# A nanobody against a beta-ketoacyl synthase from Cutibacterium avidum

The surface covered by this nanobody was made up of beta strands, their adjoining loops and the C-terminal tail of the target chain, with aromatic, aliphatic and charged residues intermixed. The chain came from a beta-ketoacyl synthase of Cutibacterium avidum and may represent one domain of it. All structures and binding effects described here were computed, and none was measured.

Target sequence: MVMTVRARGSKASWKVLAGDQIIGRLDRWITARGMRFYSAIAYHPTTGTPIRLEASSDMSERIELILRAWHDPESYTPHSPW

Starting nanobody (VHH): QVQLVESGGGLVQPGGSLRLSCVDSRSISRYPFMNWYRQAPGKERELVAALTNAGFWKYADSVKGRFTISRDNAKNTVYLQMRDLKPEDTAVYYCNLENEGDEEDSPWGQGTQVTVSS

Modelled complex:
Amino acid sequence: MVMTVRARGSKASWKVLAGDQIIGRLDRWITARGMRFYSAIAYHPTTGTPIRLEASSDMSERIELILRAWHDPESYTPHSPW
Amino acid sequence: QVQLVESGGGLVQPGGSLRLSCVDSRSISRYPFMNWYRQAPGKERELVAALTNAGFWKYADSVKGRFTISRDNAKNTVYLQMRDLKPEDTAVYYCNLENEGDEEDSPWGQGTQVTVSS
């Protein structure tokens, strides 16, 4: 699994890869009060549709979750919190 | 200077529900982060839920599956729907709108008291 970083201002971004395939994306956010979390998107393996996943303070947890969603996208059907 | 107004708290029995509201005289859509915190007596203030203007979310483990953060930009309001309330949820709840880490914090509001008691 290979990741690339693009940092811009107070954000950092990663593409998450399995082999040569981009399977998701992570963004690290830092709030004014110092809260850090990683927002995560997995791409649907067939359609490429982005699947938003819950954020976490643990980057490795989000990488693992992206990989799980890549292999089993139906278990991660999006549920809007609004 | 910031006028955040939290409301919707009250006294409720265990297992009950409440919906908290947060209204800001400024537009909530200008802030990348909309959060709910809580503070119980003698304890540190803790994050309960966060929502970004890009539609990402995070919940504290203790409330996951029971609380839902949401927003209504037309009403300039952020919500916290609380279900299956427990005595340990008793706290003053604070709404907070935040910028990214290089920008100045918003001050805290007065909060709204939630009391869960049998």
């Amino acid at each position: 699994m290979v990741m690339t970083v693009r940092a811009r201002g107070s954000k950092a971004s990663w593409k998450v890869l399995a082999g040569d395939q981009i399977i998701g994306r992570l963004d690290r956010w830092i709030t004014a009060r110092g809260m850090r979390f990683y927002s995560a998107i997995a791409y649907h393996p067939t359609t490429g549709t982005p699947i938003r996943l819950e954020a976490s303070s643990d980057m490795s947890e989000r990488i693992e979750l992206i990989l799980r969603a890549w292999h089993d996208p139906e278990s991660y059907t999006p549920h809007s919190p609004w | 200077q910031v006028q955040l107004v939290e409301s919707g708290g009250g006294l409720v029995q265990p297992g009950g529900s409440l919906r908290l509201s947060c209204v800001d005289s400024r537009s909530i859509s200008r802030y990348p982060f909309m959060n709910w915190y809580r503070q119980a007596p003698g304890k540190e203030r803790e994050l309960v839920a966060a929502l970004t203007n890009a539609g990402f979310w995070k919940y504290a483990d203790s409330v996951k599956g029971r609380f839902t953060i949401s927003r209504d930009n037309a009403k300039n309001t952020v919500y916290l729907q609380m279900r299956d309330l427990k005595p340990e949820d008793t706290a003053v709840y604070y709404c907070n709108l935040e910028n990214e880490g290089d920008e100045e914090d918003s001050p805290w509001g007065q909060g709204t008291q939630v009391t869960v008691s049998s």

Residues are numbered sequentially along each chain, not by an antibody scheme. Each mutant was compared with the parent sequence, meaning the best design up to that point. The starting nanobody had no reliably predicted placement on the target.

## 1. Phe33Trp/Gly101Asp

The Phe33Trp/Gly101Asp mutant ranked lower than the parent sequence. It enlarged an aromatic side chain in CDR1 and replaced a flexible glycine in CDR3 with an acid. Neither sequence could be placed dependably, so no contacts explained the decline.

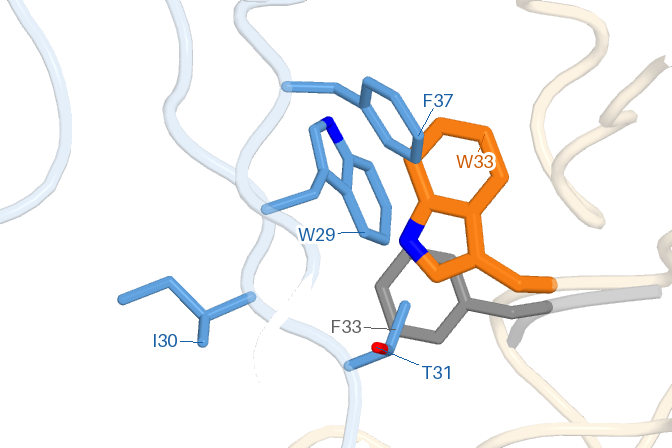
Phe33Trp with target Trp29, Ile30, Thr31 and Phe37, showing the old side chain in gray, the new one in orange and target residues in blue. The close-ups each come from a single predicted structure, whose polar contacts are dashed; a bond that most other predictions lack is treated as absent in the text.

## 2. Glu100Asn

Glu100Asn left the ranking about where it was. A shorter, neutral amide replaced a CDR3 carboxylate, but the binding mode stayed unresolved and the parent sequence was kept.

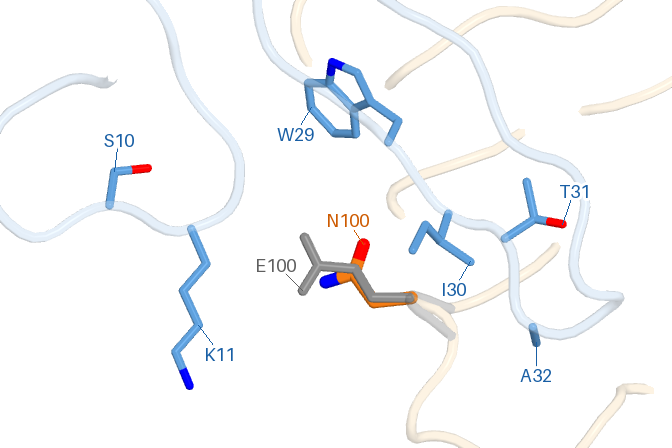
Glu100Asn with target Ser10, Lys11 and Trp29 to Ala32.

## 3. Glu100Ile

With Glu100Ile, the design ranked lower. A branched hydrocarbon may have suited this loop position less well than a polar group, although there was still no trustworthy complex in which to check.

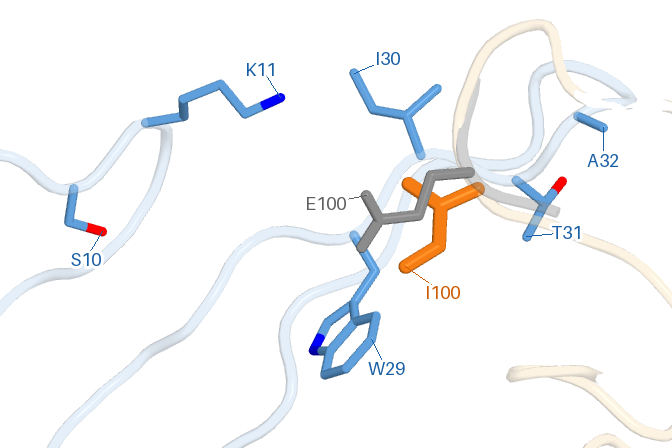
Glu100Ile with target Ser10, Lys11 and Trp29 to Ala32.

## 4. Asn96Asp

The Asn96Asp mutant ranked roughly level with the parent sequence. The new CDR3 carboxylate lay against target Arg33 and formed a salt bridge with it, where previously no contacts could be assigned. The charges were complementary, but that brought no clear advantage, and the mutation was not retained.

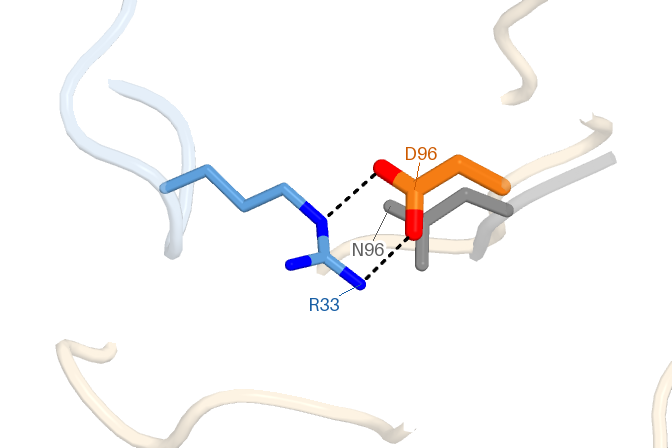
Asn96Asp with target Arg33.

## 5. Thr52Ile

Thr52Ile ranked far higher and became the parent sequence. The nanobody now had a well-defined placement, with Ile52 of CDR2 resting against target Trp29 and Phe37. Isoleucine keeps the beta branching of threonine but replaces its hydroxyl with an ethyl group. This larger, wholly nonpolar side chain probably fitted the aromatic patch without the cost of burying a hydroxyl.

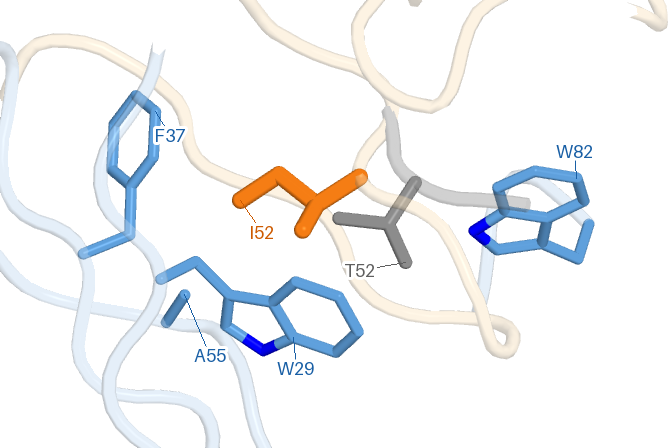
Thr52Ile with target Trp29, Phe37, Ala55 and Trp82.

## 6. Glu98Asp

Glu98Asp sent the design far lower in the ranking. In the parent sequence, Glu98 of CDR3 lay against target Thr31 and Arg33, hydrogen-bonding to the first and forming a salt bridge with the second. The mutant had no dependable placement. Aspartate keeps the charge but is one methylene shorter, which may have mattered for reach as the nanobody then sat.

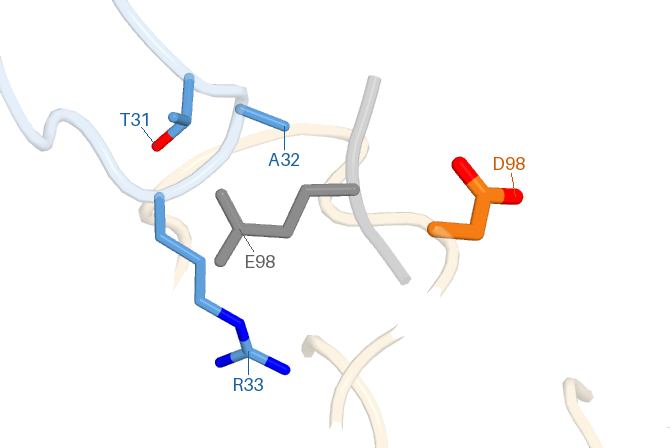
Glu98Asp laid onto the parent's pose, with target Thr31, Ala32 and Arg33.

## 7. Phe33Trp/Glu98Gln

The Phe33Trp/Glu98Gln mutant ranked far lower, and its binding mode became uncertain. The nanobody's Phe33 had nestled among target Trp29, Thr31 and Phe37, where a larger indole might have been crowded. Glutamine at nanobody position 98 kept the length of glutamate but lacked the charge to pair with target Arg33. Either change could have been responsible.

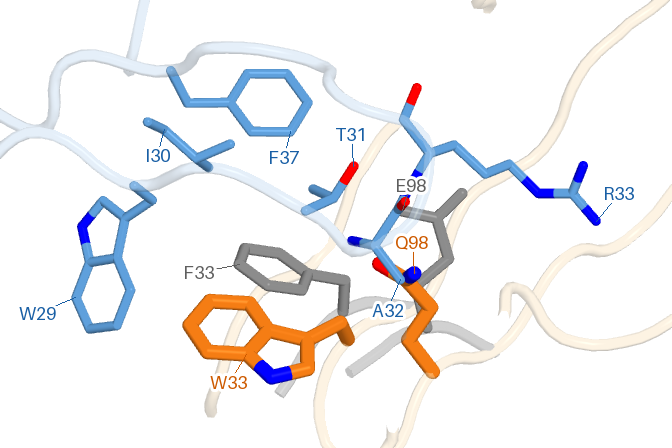
Phe33Trp/Glu98Gln laid onto the parent's pose, with target Trp29 to Arg33 and Phe37.

## 8. Tyr59Phe

Tyr59Phe, which removed a hydroxyl from CDR2, ranked lower. The residue kept its backbone hydrogen bond to target Glu54 and gained contact with target Pro81. However, nanobody Leu51 lost touch with that proline, and the backbones of nanobody Gly55 and Phe56 lost their hydrogen bonds to target Trp82. The local gain seemed to come at the expense of the loop's fit against the target's tail.

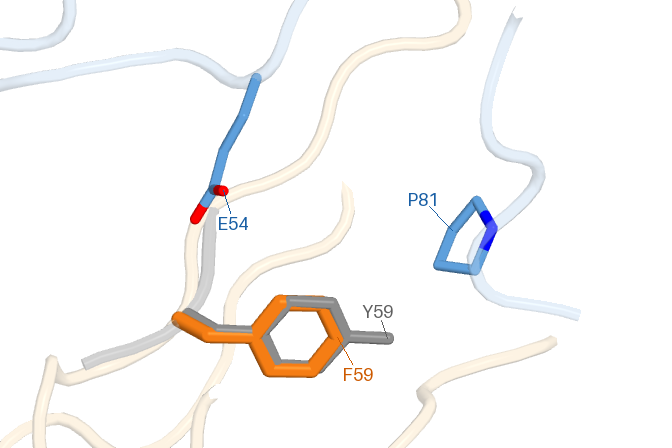
Tyr59Phe with target Glu54 and Pro81.

## 9. Met34Tyr/Ile52Thr

Met34Tyr/Ile52Thr ranked far lower and could not be positioned reliably. Met34 of CDR1 had made no persistent target contact, whereas Ile52 had rested on target Trp29 and Phe37. Restoring threonine undid the gain of mutant 5 and was probably enough to explain the fall, leaving the tyrosine's effect unknown.

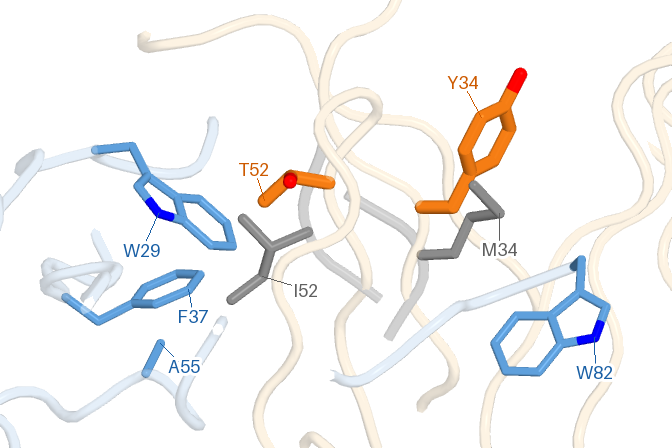
Met34Tyr/Ile52Thr with target Trp29, Phe37, Ala55 and Trp82.

## 10. Trp57Leu/Glu100Val

The ranking was far lower for Trp57Leu/Glu100Val, and no clear binding mode survived. Trp57 of CDR2 had bridged target Arg52 to Glu54 and the tail residues Pro78, Ser80 and Pro81, while sharing a main-chain hydrogen bond with target Ala55. Leucine offers much less surface for that role. Glu100 had also lain against target Trp29, so the loss could not be assigned to one mutation.

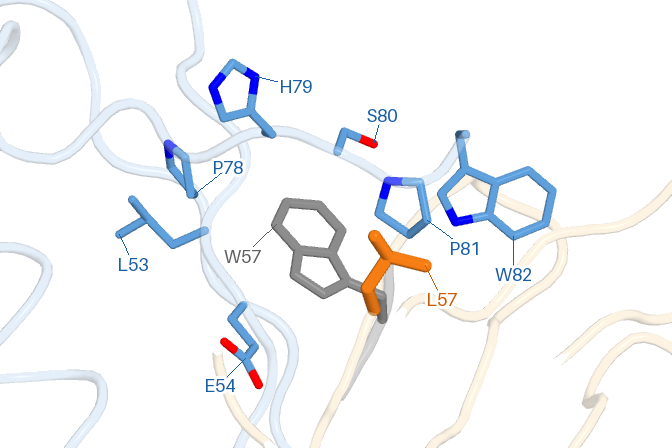
Trp57Leu laid onto the parent's pose, with target Leu53, Glu54 and Pro78 to Trp82.

## 11. Asn53Ser/Ala54Gly

Asn53Ser/Ala54Gly ranked higher, and both CDR2 mutations were carried forward. Ser53 touched target Trp29 as asparagine had. Gly54 gave up alanine's contact with that ring but kept the backbone hydrogen bond to target Arg52. In CDR3, Glu98 no longer leaned on target Thr31, and Gly101 lost a main-chain hydrogen bond with target Ala32. These losses did not explain the improvement; smaller residues may simply have eased strain in the CDR2 turn.

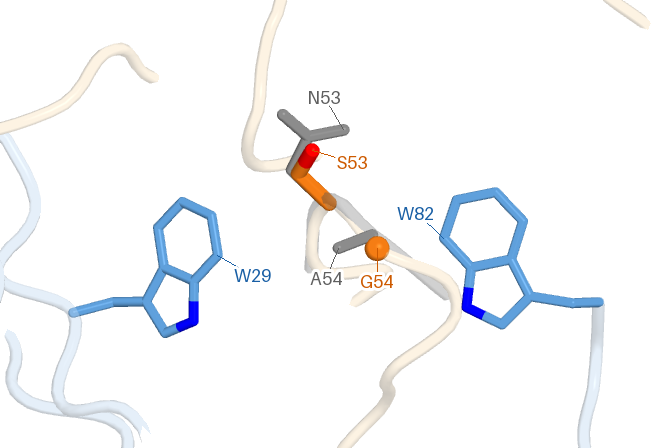
Asn53Ser/Ala54Gly with target Trp29 and Trp82.

## 12. Trp57Ser

Trp57Ser ranked far lower than the new parent sequence, with no credible placement. The indole had spanned target Arg52 to Glu54 and Pro78 to Pro81. Serine could in principle still make the main-chain bond to target Ala55, so this single mutation pointed to the broad ring surface as the important feature.

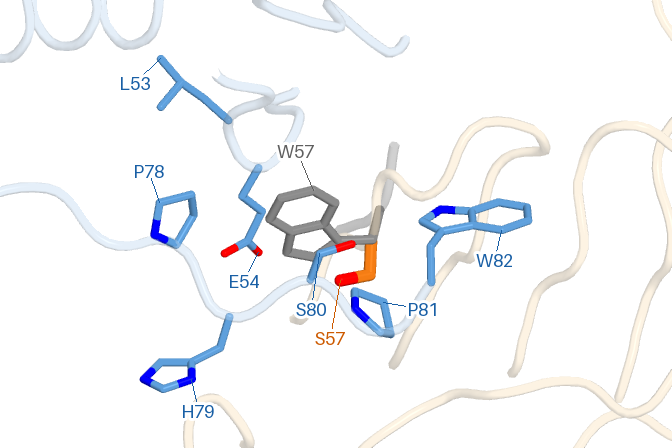
Trp57Ser laid onto the parent's pose, with target Leu53, Glu54 and Pro78 to Trp82.

## 13. Glu100Asn

In this background, Glu100Asn ranked far lower and left the complex poorly defined. Glu100 had lain against target Trp29, and asparagine lacks both its length and its charge. The same mutation had made little difference in mutant 2, perhaps because there was then no settled interface to disturb.

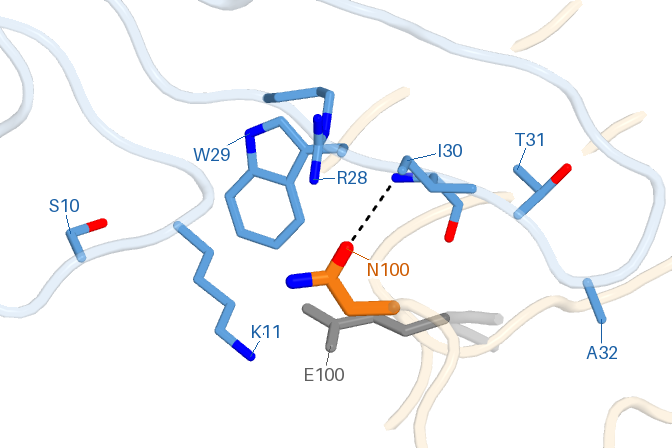
Glu100Asn with target Ser10, Lys11 and Arg28 to Ala32.

## 14. Leu51Pro/Ile52Val

The Leu51Pro/Ile52Val mutant fell far lower, losing its defined placement. Leu51 had contacted target Pro81 and Trp82, and Ile52 target Trp29 and Phe37. Proline removes a backbone hydrogen-bond donor and may have distorted CDR2, while valine offers the aromatic patch one carbon fewer. Their effects were not separated.

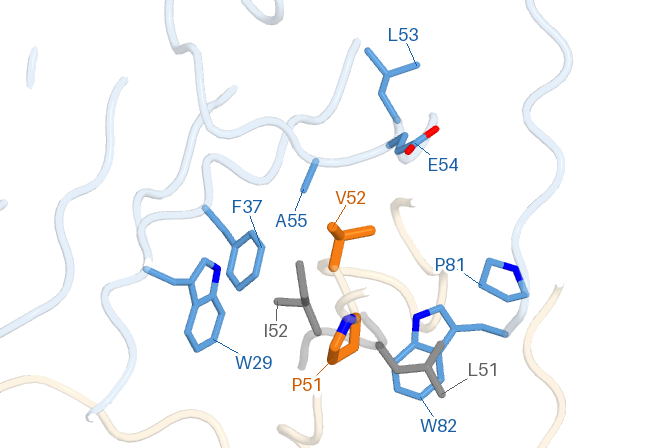
Leu51Pro/Ile52Val laid onto the parent's pose, with target Trp29, Phe37, Leu53 to Ala55, Pro81 and Trp82.

## 15. Ile52Phe

Ile52Phe also ranked far lower, and the nanobody's position became uncertain. Phenylalanine is hydrophobic, but its rigid ring was probably too large or too flat for the space beside target Trp29 and Phe37. Together with the threonine result, this suggested that the site selected for shape as well as nonpolar character.

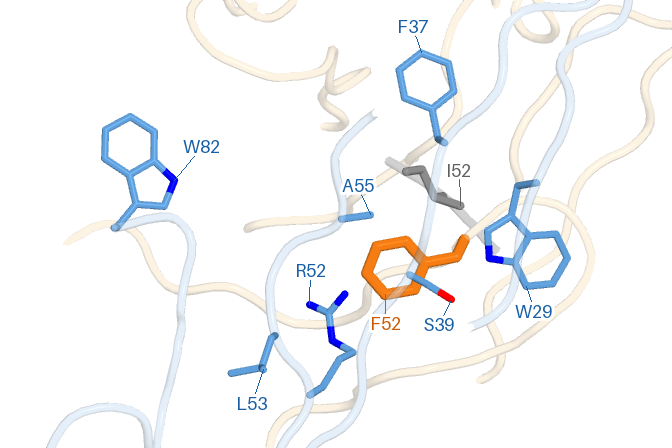
Ile52Phe with target Trp29, Phe37, Ser39, Arg52, Leu53, Ala55 and Trp82.

## 16. Phe56Asn

Phe56Asn gave a far lower ranking and no reliable complex. The CDR2 phenyl ring had covered target Ser39, Ala40, Ile41 and Arg52, while the residue's backbone hydrogen-bonded to target Trp82. A small polar amide presumably could not replace that nonpolar cover over the strands.

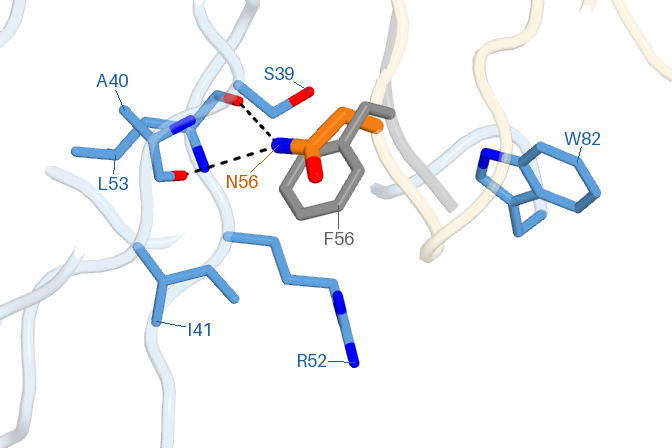
Phe56Asn with target Ser39 to Ile41, Arg52, Leu53 and Trp82.

## 17. Glu100Tyr

The design ranked far lower with Glu100Tyr. An aromatic ring might seem a natural partner for target Trp29, which Glu100 had touched, yet no dependable placement emerged. Glutamate's flexible length or its charge apparently mattered, although this one contact did not reveal which.

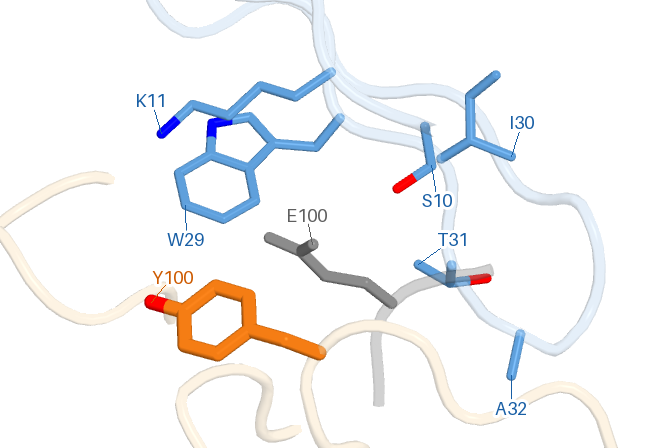
Glu100Tyr laid onto the parent's pose, with target Ser10, Lys11 and Trp29 to Ala32.

## 18. Ala50Val/Glu98Asp

Ala50Val/Glu98Asp ranked higher and became the parent sequence. Ala50 of CDR2 had only grazed target Phe37, whereas valine sat firmly against it. Asp98 kept glutamate's hydrogen bond to target Thr31 and its contact with target Arg33, and added a hydrogen bond to that arginine's backbone.

Glu98Asp alone had ranked far lower in mutant 6. Here it accompanied Val50 and followed the mutations of mutant 11, and the glutamate it replaced no longer formed a salt bridge. The preferred length therefore seemed to depend on context, and neither mutation could be credited alone.

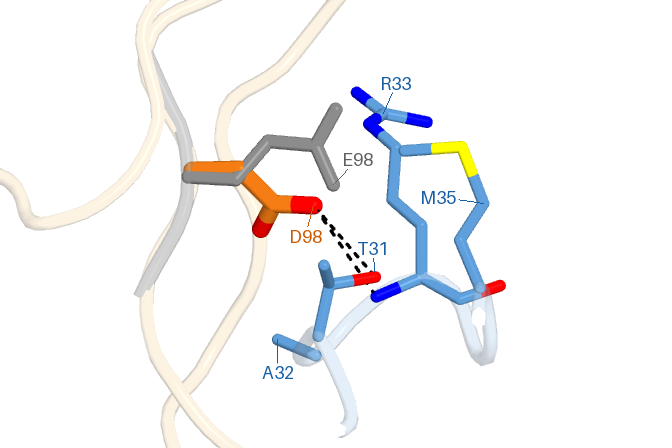
Glu98Asp with target Thr31, Ala32, Arg33 and Met35.

## 19. Pro32Leu/Glu100Gly

Pro32Leu/Glu100Gly ranked far lower. Pro32 of CDR1 had brushed target Trp29, but leucine made no lasting contact. Gly100 lost glutamate's hold on that ring and only skimmed target Ile30 to Ala32.

Nearby, nanobody Phe33 gained contact with target Ile30, and Asp98 moved against target Ala32, hydrogen-bonding to its backbone. However, Asp98 no longer rested on target Arg33, Asn96 lost its hydrogen bond to that arginine, and Gly55 lost its backbone bond to target Trp82. Removing a rigid proline while adding a flexible glycine may have let the loops slip.

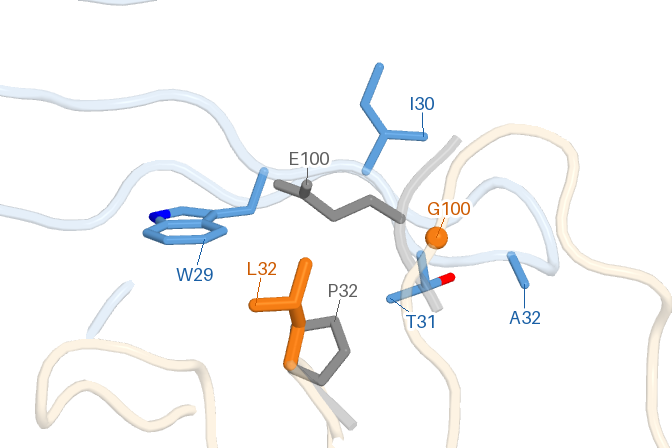
Pro32Leu/Glu100Gly with target Trp29 to Ala32.

## What the target wanted from a binder

The best design was mutant 18, carrying Ala50Val/Thr52Ile/Asn53Ser/Ala54Gly/Glu98Asp. It ranked far higher than the starting nanobody and had a confidently predicted interface.

Final sequence: QVQLVESGGGLVQPGGSLRLSCVDSRSISRYPFMNWYRQAPGKERELVAVLISGGFWKYADSVKGRFTISRDNAKNTVYLQMRDLKPEDTAVYYCNLDNEGDEEDSPWGQGTQVTVSS

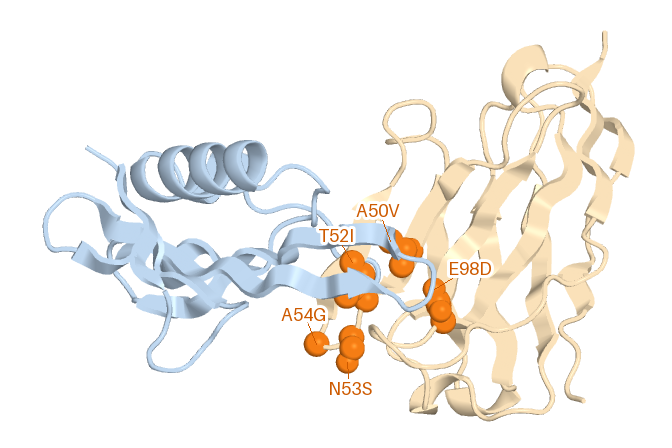
The whole final complex, with the target in pale blue, the nanobody in pale orange and side chains that differ from the start as orange spheres.

The predictions favored a nonpolar center against target Trp29 and Phe37. Isoleucine at nanobody position 52 gave the clearest gain, flanked by Phe33 and Val50, while framework Tyr37 and Leu47 covered target Met35. The rest of CDR2 did best with small residues at 53 and 54, tested only as a pair, and large aromatics at 56 and 57. Phe56 covered the target's strands, and Trp57 spanned the stretch from target Arg52 to Glu54 and the tail. Leu51 and Tyr59 were also retained, along with the loop's backbone hydrogen bonds to target Arg52, Glu54, Ala55 and Trp82.

For CDR3, the predictions favored polar and acidic groups around target Thr31 and Arg33. Asn96 and Asp98 supplied hydrogen bonds, and Asp105 a salt bridge, with the best length of the acid at 98 apparently depending on the surrounding sequence. Glutamate remained the preferred residue at 100, beside target Trp29.

The changes to avoid, by the same predictions, were a polar or aromatic residue at nanobody position 52, smaller side chains at 56 or 57, removal of the Tyr59 hydroxyl, and replacement of Glu100 once the interface had formed. New contacts did not pay when they came with the loss of established ones at target Arg33 or Trp82.